Interviewer: The target is a Sigma-70 family RNA polymerase sigma factor from Pseudonocardiaceae: MQYQQSAPRAARTAASGHASEPRADSAGFDALFDESFERMKRLAFLLGADDPENIAQEAFTRLHGRWRSLGGPDKALPYLRRTVVNLSRSRLRHLRVVRRAPKEPNRDIVSAEATVLAGHANRAVHEALLGLTPRQRQVLVLRYWLDLDQQAIAETLGIAVGTVKATTSHAMTALRAALPEEDDR

The starting nanobody, numbered sequentially like the target, is: EVQLVESGGGVVQPGGSLRLSCAASGFTLDMHVTYWYRQAAGIERELIASIFLDTNAKYVDSVKGRFTISRDNSENTMYLQMNSLRAEDTGLYYCAAVEIFEAAPDPPEGNYYWGQGTLVTVSS

Computed backbone of the complex, before any changes:
Amino acid sequence: MQYQQSAPRAARTAASGHASEPRADSAGFDALFDESFERMKRLAFLLGADDPENIAQEAFTRLHGRWRSLGGPDKALPYLRRTVVNLSRSRLRHLRVVRRAPKEPNRDIVSAEATVLAGHANRAVHEALLGLTPRQRQVLVLRYWLDLDQQAIAETLGIAVGTVKATTSHAMTALRAALPEEDDR
Amino acid sequence: EVQLVESGGGVVQPGGSLRLSCAASGFTLDMHVTYWYRQAAGIERELIASIFLDTNAKYVDSVKGRFTISRDNSENTMYLQMNSLRAEDTGLYYCAAVEIFEAAPDPPEGNYYWGQGTLVTVSS
């Protein structure tokens, strides 16, 4: 993971101190945690959750409770993704006026007009993404940010592959519709 | 390996037209905001046009009505059609792209992909 571990592992180790699992089971779980926690936190954030860190921690707590029955890492990551999606859906951020991203002072940006144009483009995209249904946002994030194929998305969301295809198409249509202003030539 | 490559620059008389192309390789443009920048000699690079998906185009006032940004996702290429060119349009033209999830999140952490630039000279 690219940052320092926010020490959920330390907290998790303390929380699971009564577990009688073999050492190999614990090492596999810890490895998955180290590899995936920040990515699951980012997933929750992109899905619109109000507390991505707590969602990621809860998802790993649930994974820990099922660790022995899942049948290995190949089943663990899909379970983790599904859990993060479900928790994020139930804990969506309250819709409100969003603070805009900080200016990027480290760029060699030249003019106020150019800076305003860049800010308008980014804001329009952000507002369009906020206008999607939760399911539409989920499909786009899983498809394009996590680069999952349609089958993996379907398994993660608990829906049919045909529904993933249709929802992707509808999400793209909704994005286009949410950008109604188009400058003439 | 990830690249944006501009082409189509050249020398043109005032009032003339040029069409610039920007081809992406190593990634697809479909979920990116894409941009054209220009840089005149001695001046910092400035954004002149942007497009989201293949529709929502925006322009600075100095090029509105003369330049048209467009995108063909099936060719993984974006374009800048420049009409009614003026001497002040002379400069290096760069394309850039950023994935929409990197442009939208708060705070902004998007990484722009940049092309190398193509030179446009408007002179009589």

Designer: All structures and binding effects here are computed, not measured.

Interviewer: What would you expect from lysine in place of the binder's Phe101, with asparagine in place of Ala104?

Designer: Expect weaker binding, likely. In CDR3, Phe101 nestles among the target's Leu46, Leu129, Leu140, Val141 and Trp145, while Ala104 only grazes Leu129. That greasy pocket probably resists a charge, but the variant has no reliable pose and neither mutation is isolated.

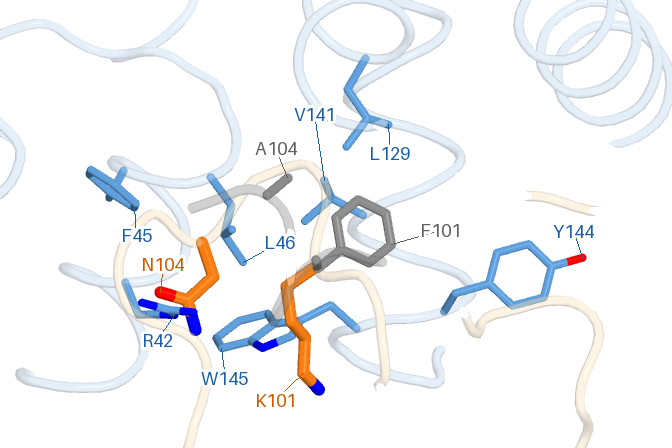
Lys101 and Asn104 overlaid on the reference pose near target Leu46 and Trp145, with old side chains gray, new ones orange and target residues blue. In every panel, a dashed line is a polar contact in that particular model; some don't hold up in repeat predictions, and the text doesn't count them.

Interviewer: Is glycine in place of Ile100 expected to increase affinity?

Designer: No; a decrease is expected. Ile100 rests against the target's Val125 and Leu129. The variant can't be placed confidently, but glycine presumably leaves that patch uncovered and loosens the loop.

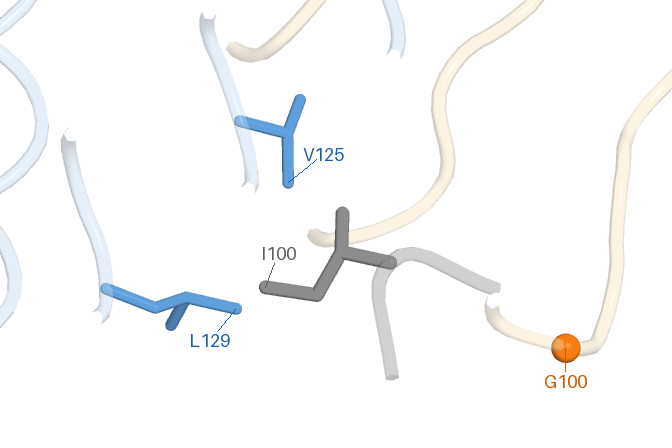
Glycine in place of Ile100, overlaid on the reference pose beside target Val125 and Leu129.

Interviewer: Up, down or flat: how does methionine in place of Phe52 affect binding?

Designer: Flat, by prediction, so Phe52 stays. This CDR2 ring meets the target's Val125, Leu175 and Leu179. Methionine gives up Leu175 but reaches Ala121 and Ala124, suggesting that another sizeable hydrophobic group can serve.

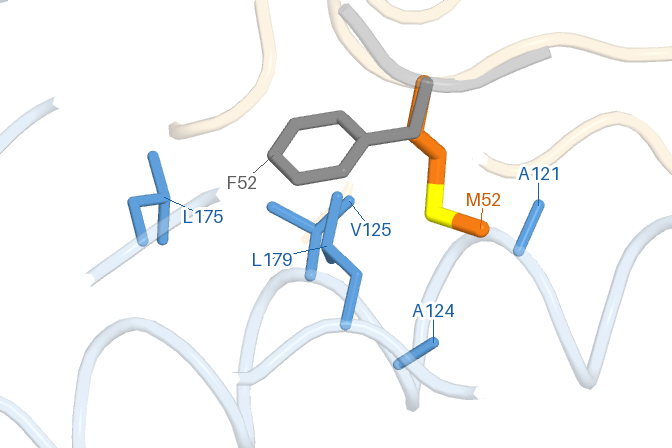
Methionine in place of Phe52, with target Ala121, Ala124, Val125, Leu175 and Leu179.

Interviewer: Would serine in place of Pro108 compromise the binder's hold?

Designer: Unlikely; the modelled hold tightens, and this becomes the reference. The proline has no lasting contact, and serine merely brushes target residues 105 to 107. The binder shifts, its Arg45 gaining backbone hydrogen bonds to the target's Ile109 and Ser111 while some contacts with target Glu113 and Leu117 go. A more flexible CDR3 may permit that move.

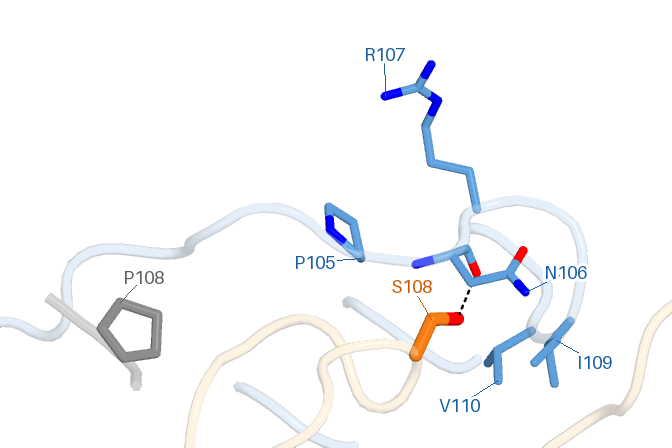
Serine in place of Pro108 near target Pro105, Asn106 and Arg107, with the old binder overlaid on the new pose.

Interviewer: Would valine in place of Ala104, with isoleucine in place of Pro105, hurt how this binder sticks?

Designer: No, it's predicted to help greatly, and both join the reference. Ala104 makes a backbone hydrogen bond to target Asn122; valine bonds to target Arg99 instead and lies against Phe45, Leu46 and His126. Position 105 trades the target's Pro102 for Arg42, Leu46 and Trp145. Together they seem to extend the hydrophobic cluster around binder Phe101, though the pose also moves and I can't divide the credit.

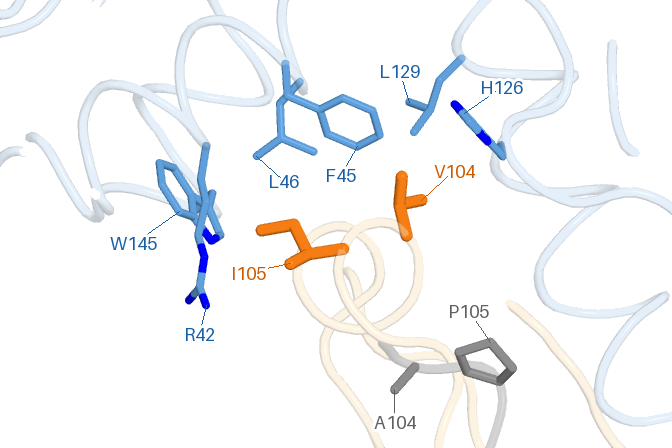
Val104 and Ile105 near target Phe45, Leu46 and Trp145, with the old binder overlaid on the new pose.

Interviewer: Would glutamate in place of Asp54, with arginine in place of Ala57, count as affinity maturation?

Designer: No, predicted affinity stays flat, and neither is kept. Glutamate loses Asp54's salt bridge to target Arg176, while position 57 only skims the target's acidic tail either way. The bridge may be dispensable, or arginine's charge may compensate.

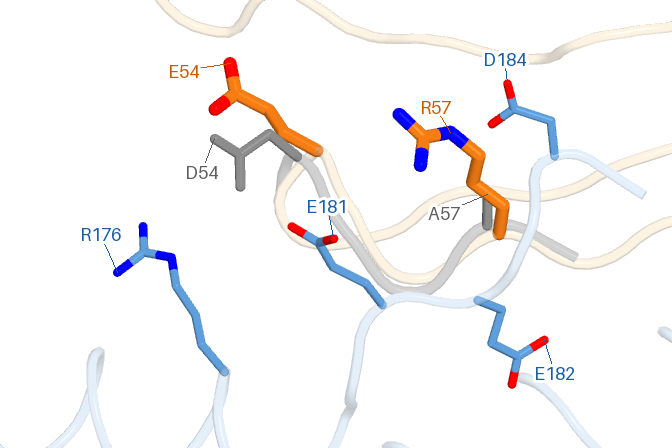
The Glu54 and Arg57 mutations, with target Arg176, Glu181, Glu182 and Asp184.

Interviewer: What would you expect from proline in place of Met31?

Designer: Expect much weaker binding. In CDR1, Met31 spans the target's Tyr144, Met172 and Leu175. Proline misses Leu175, and binder Ile100 loses target Leu129. Shorter reach and a constrained backbone may outweigh a new salt bridge from binder Asp30 to target Arg176.

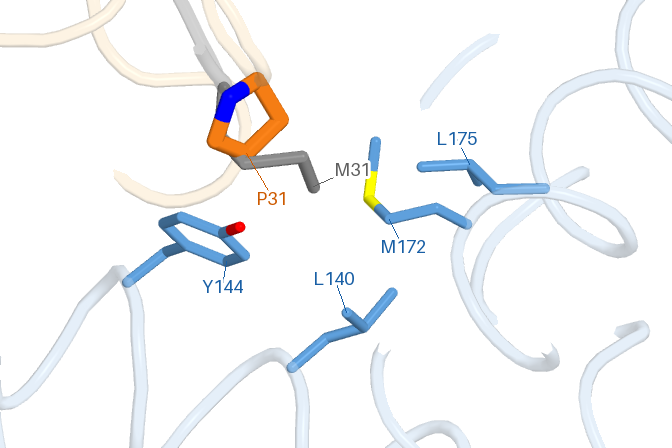
Proline in place of Met31, with target Tyr144, Met172 and Leu175.

Interviewer: Is aspartate in place of Phe101 expected to increase affinity?

Designer: No; a large decrease is expected, with no dependable pose. The reference ring occupies the target's hydrophobic pocket, here including Tyr144. Aspartate would probably leave a cavity and bury a charge that prefers water.

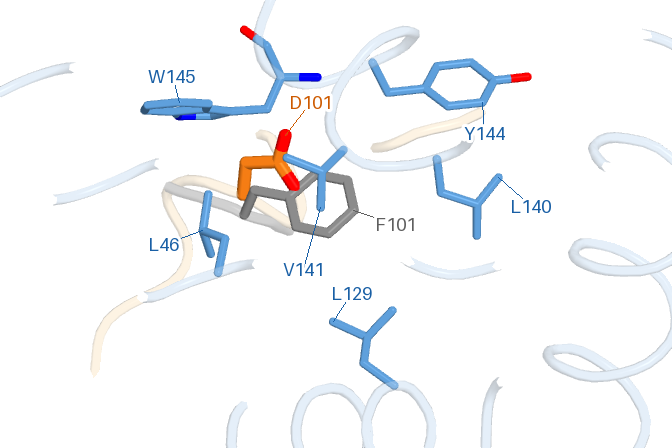
Aspartate in place of Phe101, overlaid on the reference pose among target Leu46, Val141, Tyr144 and Trp145.

Interviewer: Up, down or flat for leucine in place of Phe101?

Designer: Down, in the prediction. Leucine still meets the target's Leu46, Val141, Tyr144 and Trp145, but falls short of Leu129 and Leu140. The pocket apparently needs the ring's size and shape as well as its hydrophobicity.

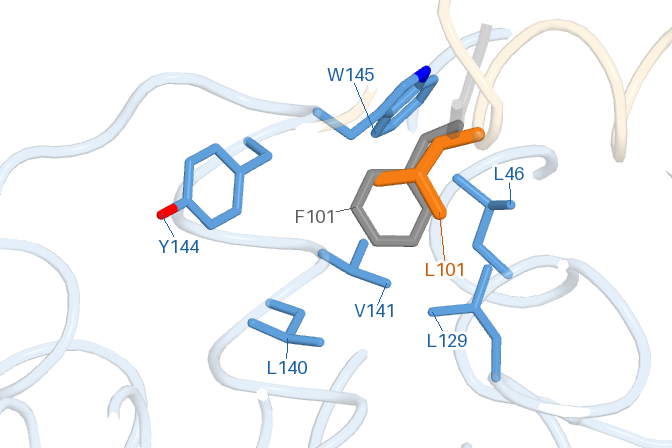
Leucine in place of Phe101, with target Leu46, Leu129, Leu140 and Trp145.

Interviewer: Would valine in place of Ile100, with glutamate in place of Phe101, compromise the hold?

Designer: Yes, it's predicted to suffer badly, and no trustworthy pose emerges. Valine offers less surface to the target's Val125 and Leu129, and glutamate brings charge to the pocket. Given the aspartate result I suspect glutamate, but this pair can't establish that.

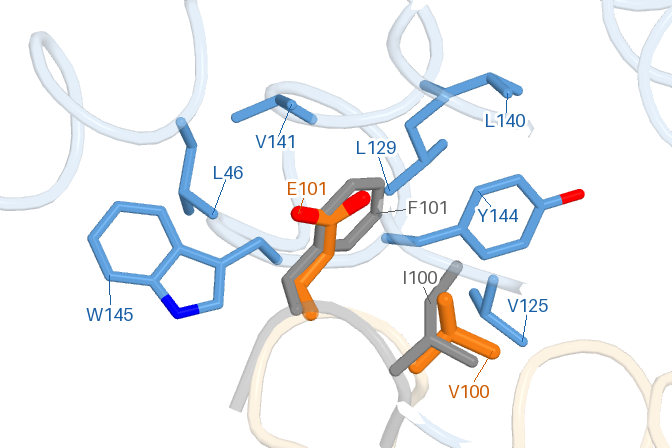
Val100 and Glu101 overlaid on the reference pose near target Val125, Leu129 and Trp145.

Interviewer: Would asparagine in place of Thr55 hurt how the binder sticks?

Designer: Yes, it's predicted to hurt a lot. Threonine leans on target Leu179; asparagine instead contacts and hydrogen-bonds to Arg176, and binder Met31 loses target Leu175. Nonpolar contact may be worth more here than a hydrogen bond that competes with water.

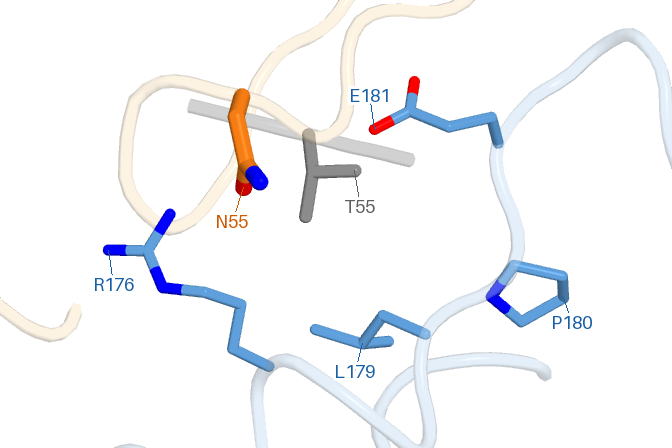
Asparagine in place of Thr55, with target Arg176 and Leu179.

Interviewer: Would isoleucine in place of both Phe27 and Thr55 be affinity-maturing?

Designer: Yes, predicted affinity improves, making this the reference. Ile55 keeps the contact with target Leu179 and adds Arg176, plausibly through its larger nonpolar surface. Position 27 has no persistent contact before or after, although an indirect contribution remains possible.

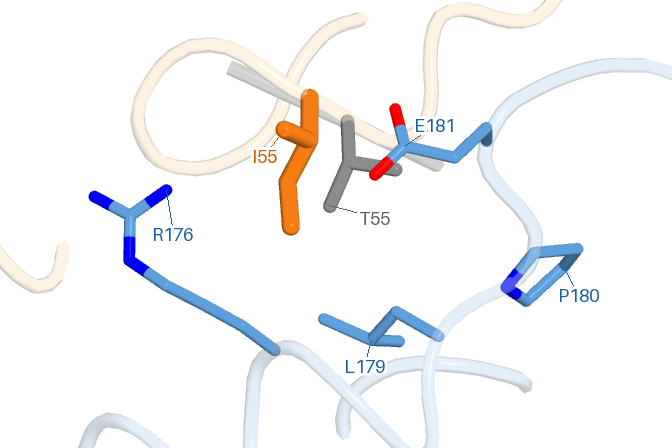
Isoleucine in place of Thr55, with target Arg176 and Leu179.

Interviewer: What would you expect from aspartate in place of Ile55, with glutamine in place of Ile105?

Designer: Expect far weaker binding. Ile55 covers the target's Arg176 and Leu179, and Ile105 its Arg42, Phe45, Leu46 and Trp145. Polar replacements probably suit these largely greasy patches poorly, but the pose is too uncertain to show how.

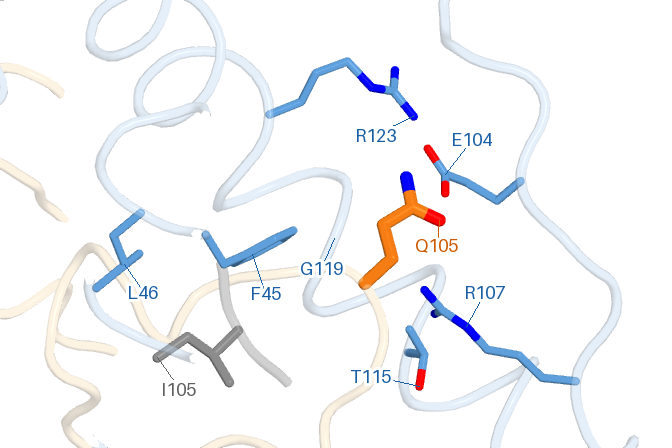
Glutamine in place of Ile105, overlaid on the reference pose with target Phe45, Leu46, Glu104 and Arg107.

Interviewer: Is isoleucine in place of Met31, with valine in place of Phe101, expected to increase affinity?

Designer: No; a steep decrease is expected, without a convincing pose. Both remain hydrophobic, but these shorter, branched side chains may not reach target Leu175 as methionine does, or Leu129 and Leu140 as phenylalanine does.

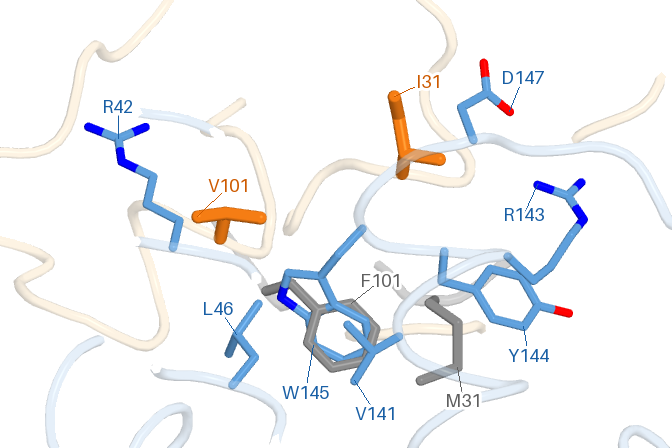
The Ile31 and Val101 mutations, with target Leu46, Val141, Tyr144 and Trp145.

Interviewer: Up, down or flat for isoleucine in place of Asn56, with threonine in place of Ile105?

Designer: Sharply down, as computed, and the placement is uncertain. Asn56 touches target Leu179 and hydrogen-bonds to the backbone of Pro180, a bond isoleucine's side chain cannot make. Threonine offers less nonpolar surface to the target's Phe45 and Trp145. Either loss could matter.

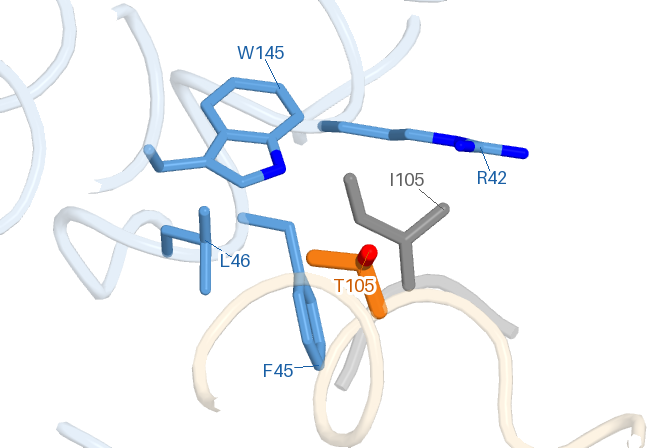
Threonine in place of Ile105, with target Arg42, Phe45, Leu46 and Trp145.

Interviewer: Would leucine in place of Phe101, with glutamine in place of Glu109, compromise the hold?

Designer: Yes, the modelled hold weakens greatly. Leucine again misses the target's Leu129 and Leu140, the binder repositions, and its Tyr35 loses a hydrogen bond to target Asn122. Neither residue at 109 makes a stable contact, so its share is unexplained.

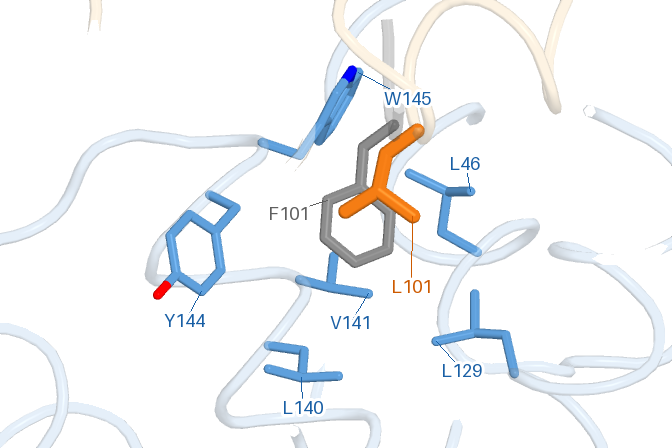
Leucine in place of Phe101, with target Leu129, Leu140, Val141 and Trp145.

Interviewer: Which design comes out best overall?

Designer: The one carrying Ile27, Ile55, Val104, Ile105 and Ser108. It is predicted to bind far better than the start, with a confidently modelled interface: EVQLVESGGGVVQPGGSLRLSCAASGITLDMHVTYWYRQAAGIERELIASIFLDINAKYVDSVKGRFTISRDNSENTMYLQMNSLRAEDTGLYYCAAVEIFEAVIDPSEGNYYWGQGTLVTVSS

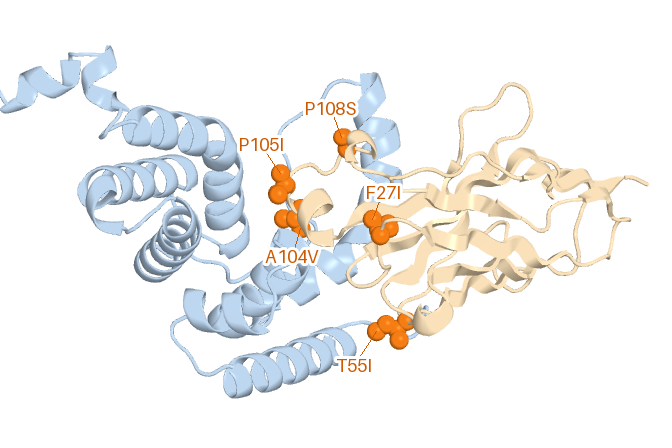
The final complex, with the target pale blue, the binder pale orange and side chains that differ from the start as orange spheres.

Interviewer: So what does this target want from a binder?

Designer: The predictions favor well-fitted hydrophobic side chains against its helices. In CDR3, that means phenylalanine at 101 filling the pocket and isoleucine at 100 over target Val125 and Leu129. The Val104 and Ile105 pair covers target Phe45 and Leu46, and serine is preferred to proline at binder position 108.

Along the target's Met172 to Leu179 stretch, they favor a long methionine at binder position 31, phenylalanine or methionine at 52, and isoleucine at 55, seen only alongside Ile27. The binder's Tyr35, Asp54, Asn56 and Glu102 add polar contacts whose individual worth is untested.

They argue against charged or smaller residues at 101, glycine at 100, proline at 31 and asparagine at 55. Aspartate at 55 and polar residues at 105 also look unfavorable, though that evidence comes only from paired mutations.